Biochemist: This site on a lytic transglycosylase mixes exposed backbone, aromatic rings and charged groups. How does a binder cover the greasy parts while satisfying the polar groups it strips of water?

The target is: MARLLLSVVPGLLSSSRAQAGTQVEEPLSHAVRSALSAAVAAAAPPEPLLGTQQEQQAYAQWLATSSQRLARYKNHPTERQEFLQTLWYEARRAGLPLSLVLGVVQVESAFRKFAVSSAGARGYMQVMPFWARLIGDGDDSRLFHMQTNLRFGCVILRHYLDRERGDTFMALGRYNGSRGQSPYPQAVQTAQRGWLHPVD

The starting 81-residue minibinder is: MSELVDAKAAAADGGDGVIRAVLERVARNIRDDPEKRELFERLLPRARVTFIGDGVLRLTYDADSEEDAEALAELLAEAPR

Structure prediction before any mutation:
């Protein structure tokens, strides 16, 4: 809810209509709700690939490059490695480009685990608590847990991409409650460019 | 293209005052809970302002722990307007 934001900027909005600045709760069909619930319910830890030696080498190269780029946001190498391993797992599980998810995290939280917005959005990918009710177990405190947050965020972003038939600009607008408006998708796509890597 | 820097321009035009006024209003709305008020005010220097379109600004606070984040999230859910 952007009610505090509306109170904050009455002078800045004197000539414009205020709009919610976060994910909006919308009805889901039973089939969609069931699929999303199954997608967030898996308990598997975020393990790297057990695939070919080539895949393991690509992961290692991506991890090293991305850790160097992440250092200005996260000082501790172990914390960077845990975050990047989890992000790799959840983004690829959802079929999302790694750079896109990194761009979203950068814009949404600046890589801060305990970010909270005035509308109640939580953690790395700024997931709204109503998603815990809709597709999770109802416990929105779990949205501060790193893997849970990244899993929910990736599943939600995948859902919006599918709903927009792969249109990333429109899906990003749905993700932040500004469908069709350019500021948020442009910010994410700008951030994404700083995370591009051949593995994507 | 520069919409995410609108908070910086607003700060130059008195945007620091707007952010402070918001935080002070929320603090007044919870003045009967001094622990929550102090938590909210302690996070004031780390509040980020994001332009999210159509003239709407979002304030995001970076808590130091899960416990503080949960307390802040509960407080924001209780605050009217």
């Amino acid at each position: 809810m952007a009610r505090l934001l509306l109170s904050v900027v009455p002078g800045l909005l004197s000539s414009s209509r205020a709009q919610a600045g976060t994910q909006v709760e919308e009805p889901l069909s039973h089939a969609v709700r069931s699929a999303l619930s199954a997608a967030v319910a898996a308990a598997a830890p975020p393990e790297p690939l057990l695939g070919t030696q080539q895949e393991q080498q690509a992961y290692a190269q991506w991890l090293a490059t991305s850790s160097q780029r992440l250092a200005r946001y996260k000082n501790h190498p172990t914390e960077r490695q845990e975050f990047l391993q989890t992000l790799w797992y959840e983004a690829r599980r959802a079929g999302l480009p790694l750079s896109l998810v990194l761009g979203v995290v950068q814009v949404e939280s600046a890589f801060r685990k305990f970010a909270v917005s005035s509308a109640g959005a939580r953690g790395y990918m700024q997931v709204m608590p109503f998603w815990a009710r809709l597709i999770g177990d109802g416990d929105d405190s779990r949205l501060f847990h790193m893997q849970t947050n990244l899993r929910f965020g990736c599943v939600i972003l995948r859902h919006y991409l599918d709903r927009e038939r792969g249109d990333t600009f429109m899906a990003l607008g749905r993700y932040n409650g500004s469908r069709g408006q350019s500021p948020y998708p442009q910010a994410v796509q700008t951030a994404q460019r700083g995370w591009l890597h051949p593995v994507d | 293209m520069s919409e995410l820097v609108d908070a910086k321009a607003a700060a130059a035009d008195g945007g620091d005052g707007v952010i402070r006024a918001v935080l002070e209003r929320v603090a007044r709305n919870i003045r009967d809970d001094p622990e929550k008020r102090e938590l909210f005010e302690r996070l004031l220097p780390r509040a980020r302002v994001t332009f999210i379109g159509d003239g709407v600004l979002r304030l995001t606070y970076d808590a130091d722990s899960e416990e503080d984040a949960e307390a802040l999230a509960e407080l924001l859910a209780e605050a009217p307007r």

Structural biologist: All structures and binding outcomes here are a model's predictions, not measurements. The binder's second strand and the following loop hydrogen-bond to the backbone of target Phe114, Val116 and Ser118. Its fourth helix covers target Phe114 and Phe144, and its Arg58 forms a salt bridge with target Glu108.

Biochemist: Does V56N with A69T make this a better binder?

Structural biologist: No, it is predicted to be far worse, so the start remains the parent sequence. Binder Val56, on the second strand, rests against target Gln19, and Ala69, on the fourth helix, against target Phe114 and Phe144. The mutant has no reliable placement. Branched threonine may crowd those rings, but either substitution could be responsible.

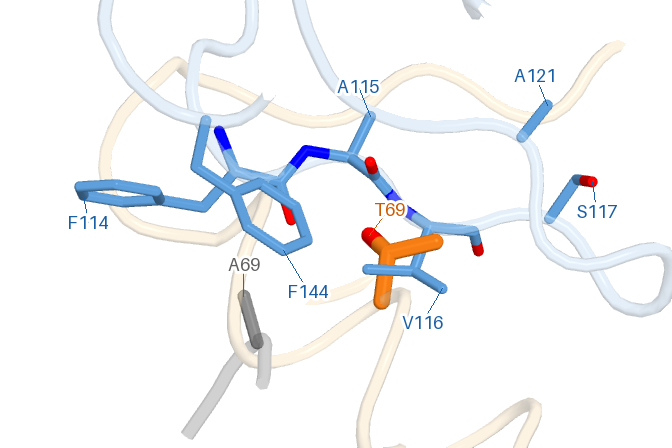
A69T overlaid on the parent's pose near target Phe114 and Phe144, with the old side chain gray, the new one orange and target residues blue. Throughout, dashed lines are the polar contacts of just the one model drawn; a bond that most other predictions lack is treated as absent in the text.

Biochemist: Would you expect L76P with R81E to help the binder engage?

Structural biologist: No, they should hinder engagement, and both are dropped. Binder Leu76 grazes target Val116 through Ser118, while terminal Arg81 has no lasting partner. The mutant's position is uncertain. Proline lacks an amide hydrogen and may disrupt the fourth helix, though the charge reversal could also matter.

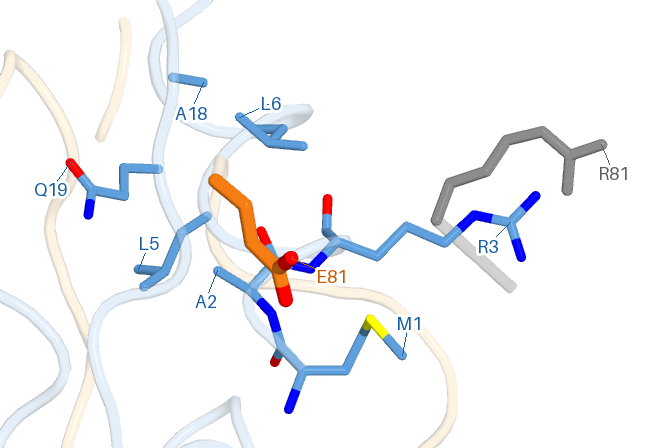
R81E overlaid on the parent's pose, with target residues including Arg3, Leu6 and Gln19.

Biochemist: Quick sanity check on F51E with P80R: gain, loss, or wash?

Structural biologist: A predicted gain, and this becomes the parent sequence. On the binder's first strand, Glu51 lies against target Pro183, as phenylalanine does. On its fourth helix, Arg80 reaches target Ala119, where proline makes no steady contact. The binder shifts, and its Ile52 gains a backbone hydrogen bond to target Ser178. Removing a helical proline may help, but neither substitution is isolated.

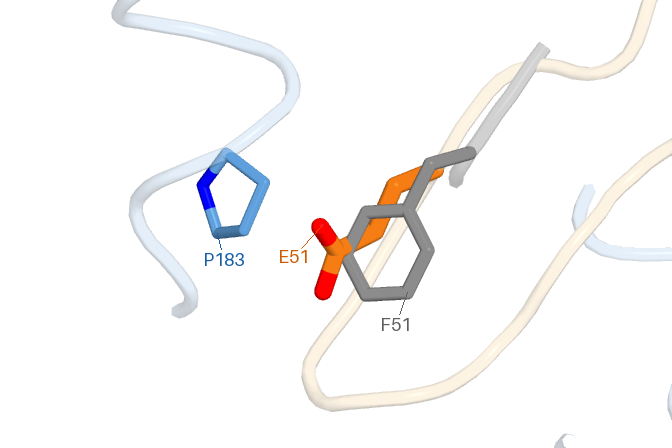
F51E beside target Pro183.

Biochemist: Weaker or stronger: the binder with R48T?

Structural biologist: Neither, by prediction, so Arg48 stays. This first-strand arginine only brushes target Ser109 and Ala110, and threonine holds no contact. The pose shifts, bringing binder Ile19 against target Leu6. The long, charged side chain seems to contribute little here.

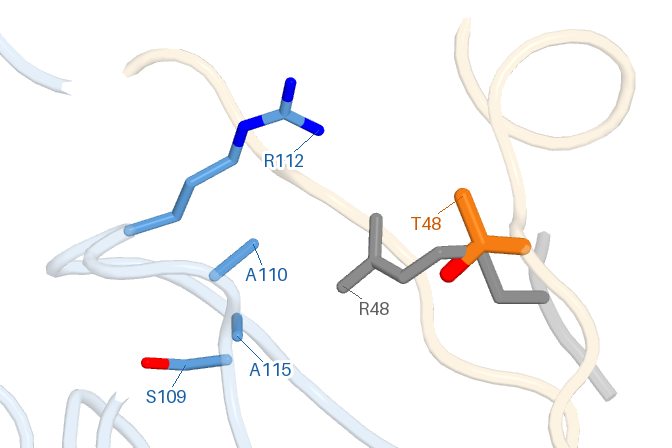
R48T near target Ser109, Ala110 and Arg112.

Biochemist: Say whether G53D hurts or helps binding.

Structural biologist: It hurts in the model, so Gly53 stays. This first-strand glycine skims target Ser178, Gln181 and Pro183. Aspartate presses against Gln181, the binder moves, and the backbone hydrogen bonds from its Ile52 to target Ser178 and its Asp54 to target Gln181 disappear. Aspartate's bulk or charge may not suit so close an approach.

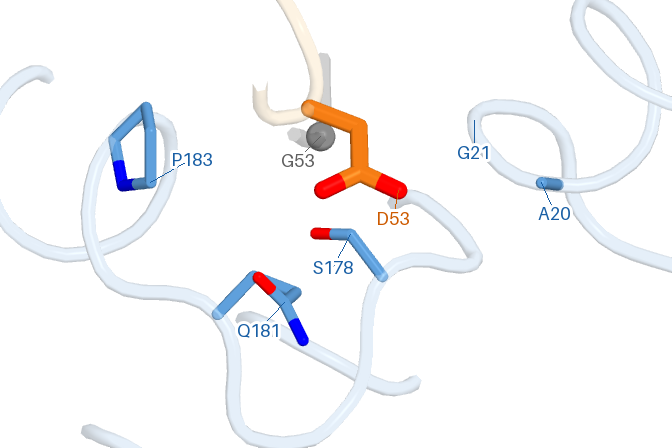
G53D among target Ser178, Gln181 and Pro183.

Biochemist: Does E3T with A63F improve the binder?

Structural biologist: No, predicted binding is much worse, and neither is kept. Binder Glu3, on the first helix, lightly touches target Gln106 and Val107, while loop residue Ala63 pairs its backbone with that of target Phe114. No convincing pose emerges for the mutant. A bulky ring might obstruct that pairing, although E3T could contribute.

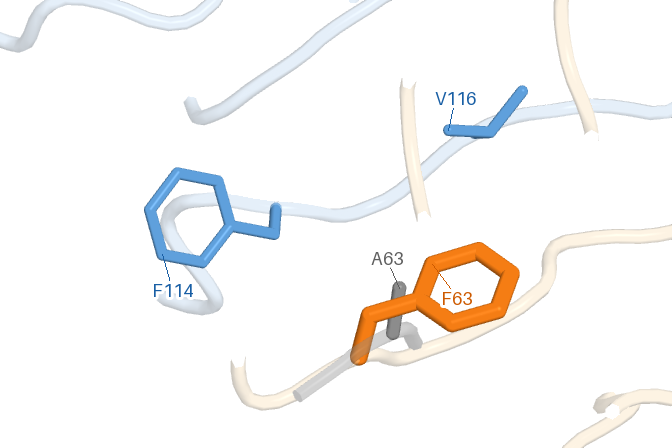
A63F near target Phe114 and Val116.

Biochemist: Would you expect A10W with E70I to help?

Structural biologist: No, modelled engagement seems unaffected, so the parent sequence stands. On the first helix, tryptophan loses alanine's faint contact with target Leu13. On the fourth, isoleucine keeps glutamate's contact with target Phe144 and adds Ser141. In the shifted pose, binder Thr60 meets target Ala115, and binder Glu66 hydrogen-bonds to target His145. Extra contacts need not bring a benefit.

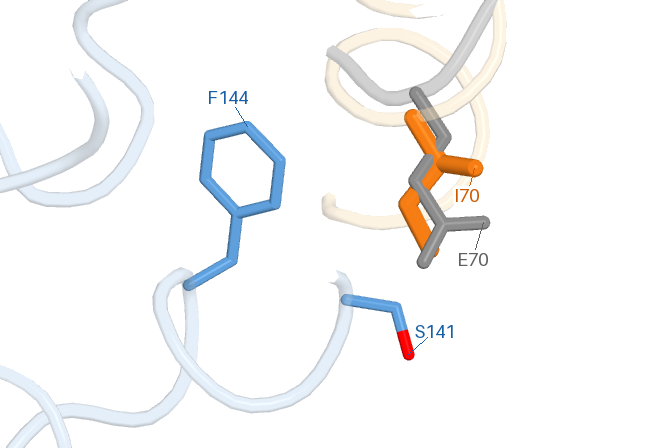
E70I beside target Ser141 and Phe144.

Biochemist: And G53S: gain, loss, or wash?

Structural biologist: A predicted wash, so glycine remains. Serine grazes only target Pro183, and a shift sets binder Val56 against target Ala20. A small, neutral side chain apparently fits here more easily than aspartate.

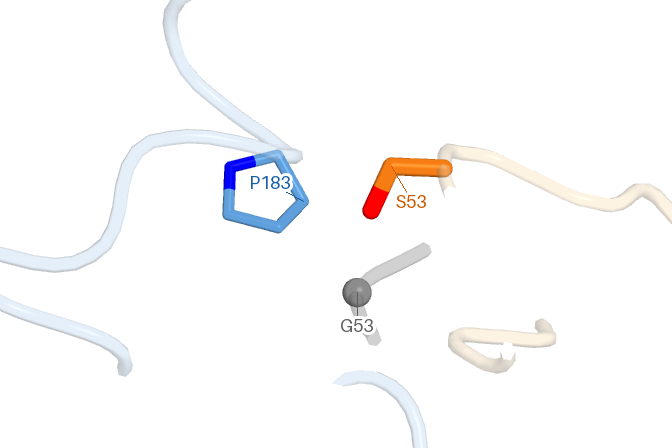
G53S near target Pro183, with the parent overlaid on the mutant's pose.

Biochemist: Weaker or stronger with S65V and E66F?

Structural biologist: Much weaker, the model predicts, so both are discarded. Binder Ser65, in a loop, brushes target Phe114, and Glu66 leans on that ring from the start of the fourth helix. The mutant cannot be placed with confidence. Serine and glutamate often stabilize the beginning of a helix, so hydrophobic replacements may unsettle it.

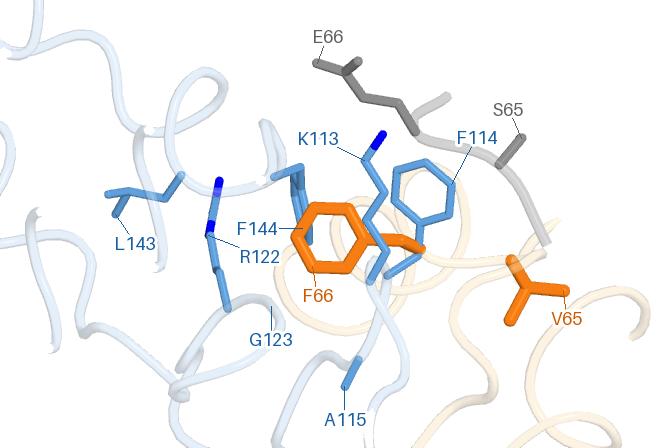
S65V and E66F overlaid on the parent's pose near target Phe114 and Phe144.

Biochemist: Say whether A7T with Y61I hurts or helps.

Structural biologist: The pair helps predicted binding, and both join the parent sequence. First-helix position 7 has no steady contact either way, and second-strand Ile61 keeps tyrosine's backbone pairing with target Val116. As the pose shifts, binder Gly15 pairs with the backbone of target Ala18, and binder Leu44 and Val56 meet target Val8 and Gln19, respectively. The bond to target Ser178 is lost. Isoleucine's preference for strands may help, but the two effects cannot be separated.

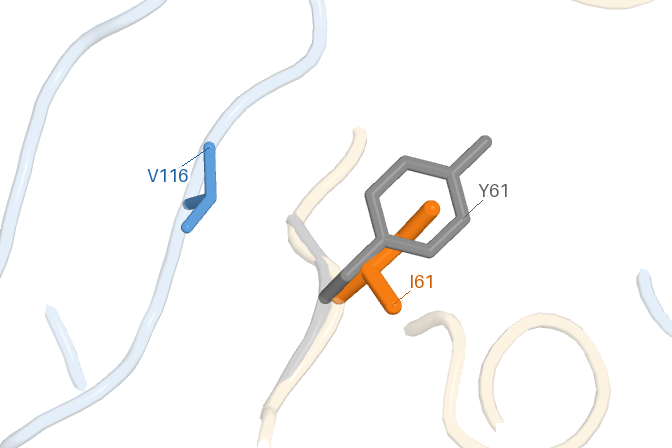
Y61I beside target Val116.

Biochemist: Does D16N with E41P make a better binder?

Structural biologist: No, a far worse one by prediction, and neither carries forward. Binder Asp16, on the second helix, touches target Leu12 and pairs with the backbone of target Ala18. Binder Glu41, on the third, skims target Met1. Neither replacement holds a contact. Binder Asp62 also loses its salt bridge to target Arg112, which now lies near binder Arg46. Proline may distort the helix, and those like charges probably repel.

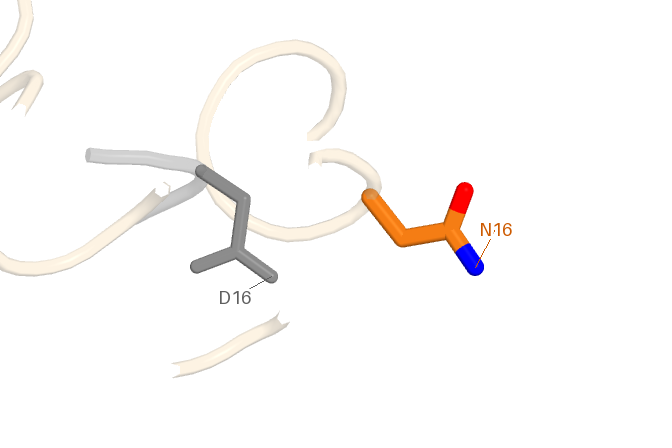
D16N with the parent overlaid on the mutant's pose and no target residue close enough to draw.

Biochemist: Would you expect D54W with A69F to help engagement?

Structural biologist: No, they should hinder it severely, so the parent sequence stays. The binder's loop residue Asp54 makes a backbone hydrogen bond to target Gln181 and touches Pro183, while binder Ala69 faces the two target phenylalanines. The mutant has no dependable pose. Crowding at position 69 is again plausible, but tryptophan could be disruptive too.

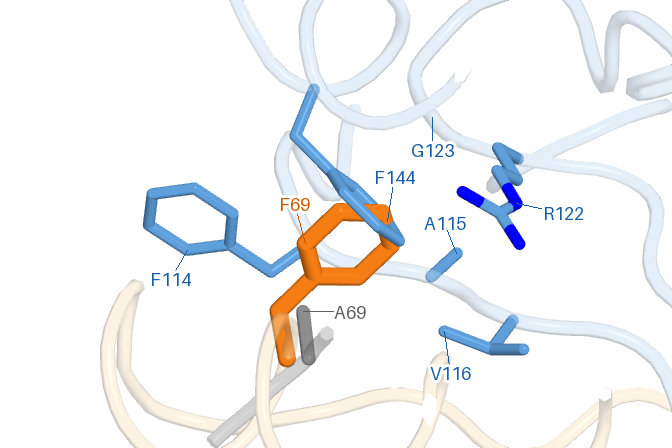
A69F overlaid on the parent's pose near target Phe114, Val116 and Phe144.

Biochemist: Quick check on P45I with A69M: gain, loss, or wash?

Structural biologist: A large predicted loss, and both are dropped. Binder Pro45, on the third helix, only grazes target Val8, and the mutant's placement is unresolved. Threonine, phenylalanine and methionine at binder position 69 all accompany large losses, suggesting little room against target Phe114 and Phe144, although each comes with a second substitution.

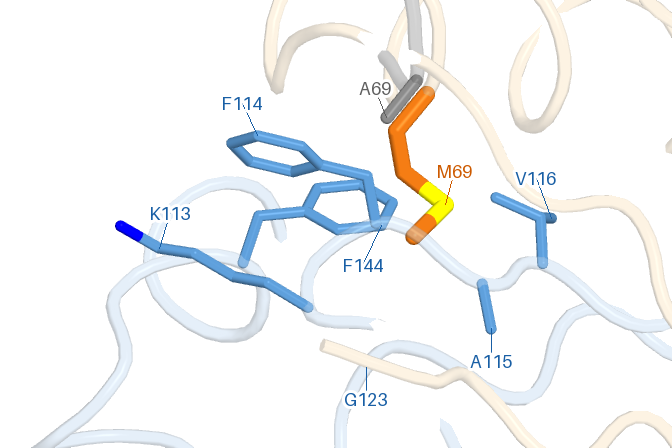
A69M overlaid on the parent's pose near target Phe114 and Phe144.

Biochemist: Weaker or stronger: G53S on the current parent sequence?

Structural biologist: Neither, in the model, so glycine stays. Serine keeps light contact with target Gln181 and Pro183 and also brushes Ser178. The binder shifts, setting its Leu76 against target Val116 while releasing target Val8, Leu12 and Ala18. Serine again seems merely tolerated.

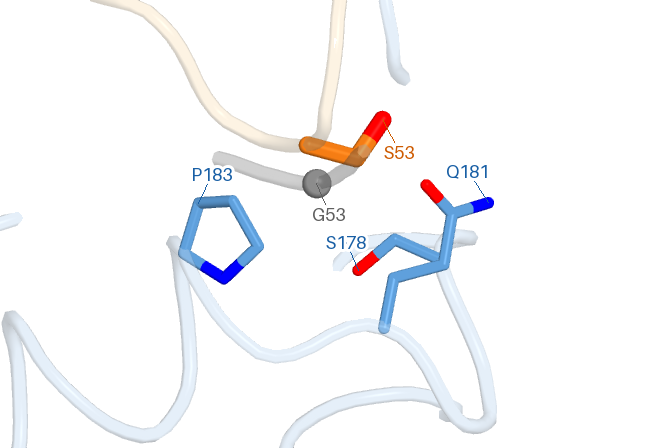
G53S among target Ser178, Gln181 and Pro183.

Biochemist: Say whether E24T with L59V hurts or helps.

Structural biologist: Predicted binding is about the same, so neither is adopted. On the second helix, threonine loses glutamate's marginal contact with target Leu5. On the second strand, valine loses leucine's packing against target Ser118 but keeps the backbone hydrogen bond, which may matter more. Binder Val56 also leaves target Gln19.

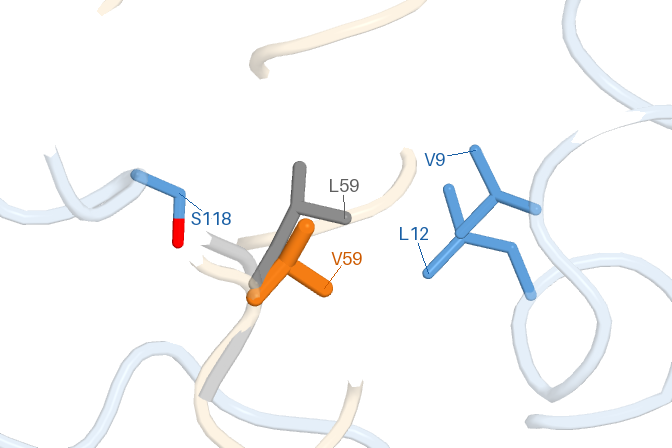
L59V with target Val9, Leu12 and Ser118.

Biochemist: Does L76F make this a better binder?

Structural biologist: Yes, it is predicted to, and it is kept. On the fourth helix, leucine rests against target Ser118, whereas phenylalanine spans Val116, Ser117 and Ser118. Its broad ring probably covers the paired backbone more fully. The shifted binder regains the bond from its Ile52 to target Ser178 and gives up contacts with target Val8, Ala18 and Gln19.

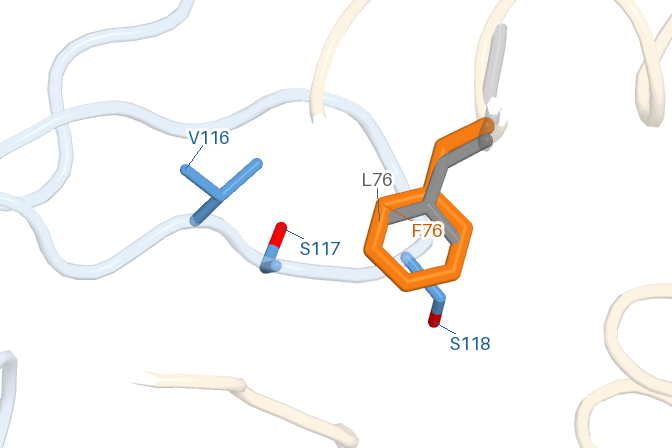
L76F beside target Val116, Ser117 and Ser118.

Biochemist: Which design comes out best overall?

Structural biologist: That mutant, carrying A7T, F51E, Y61I, L76F and P80R, is predicted to bind far better than the start, with a confidently modelled interface.

Its sequence is: MSELVDTKAAAADGGDGVIRAVLERVARNIRDDPEKRELFERLLPRARVTEIGDGVLRLTIDADSEEDAEALAELFAEARR

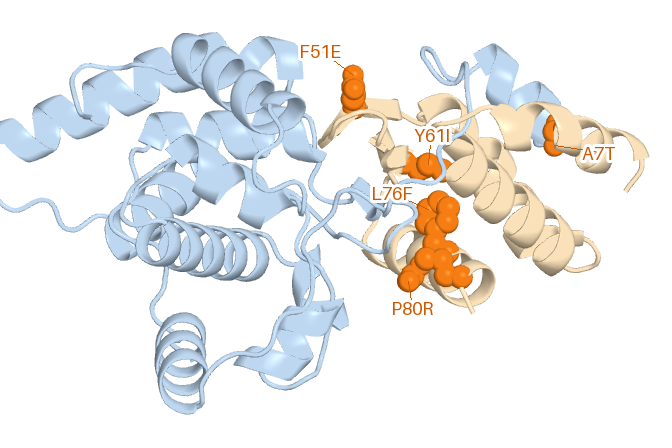
The final complex, with the target pale blue, the binder pale orange and side chains that differ from the start as orange spheres.

Biochemist: So what does this target want from a binder?

Structural biologist: The predictions favor backbone pairing from binder positions 59, 61 and 63 to target Ser118, Val116 and Phe114, with leucine or valine at 59, isoleucine at 61 and alanine at 63. Alongside, they favor a helix presenting small Ala69 to target Phe114 and Phe144, aromatic Phe76 to target Val116 through Ser118, and Arg80 to target Ser118 and Ala119. Only Phe76 has its benefit isolated. Binder Arg58 keeps its salt bridge to target Glu108, though no mutant tests it, and glycine or serine at binder position 53 suits the approach to target Gln181.

They argue against aspartate at binder position 53 and, less certainly because those substitutions come in pairs, against bulk at 63 or 69, hydrophobic residues at 65 and 66, and new prolines within helices.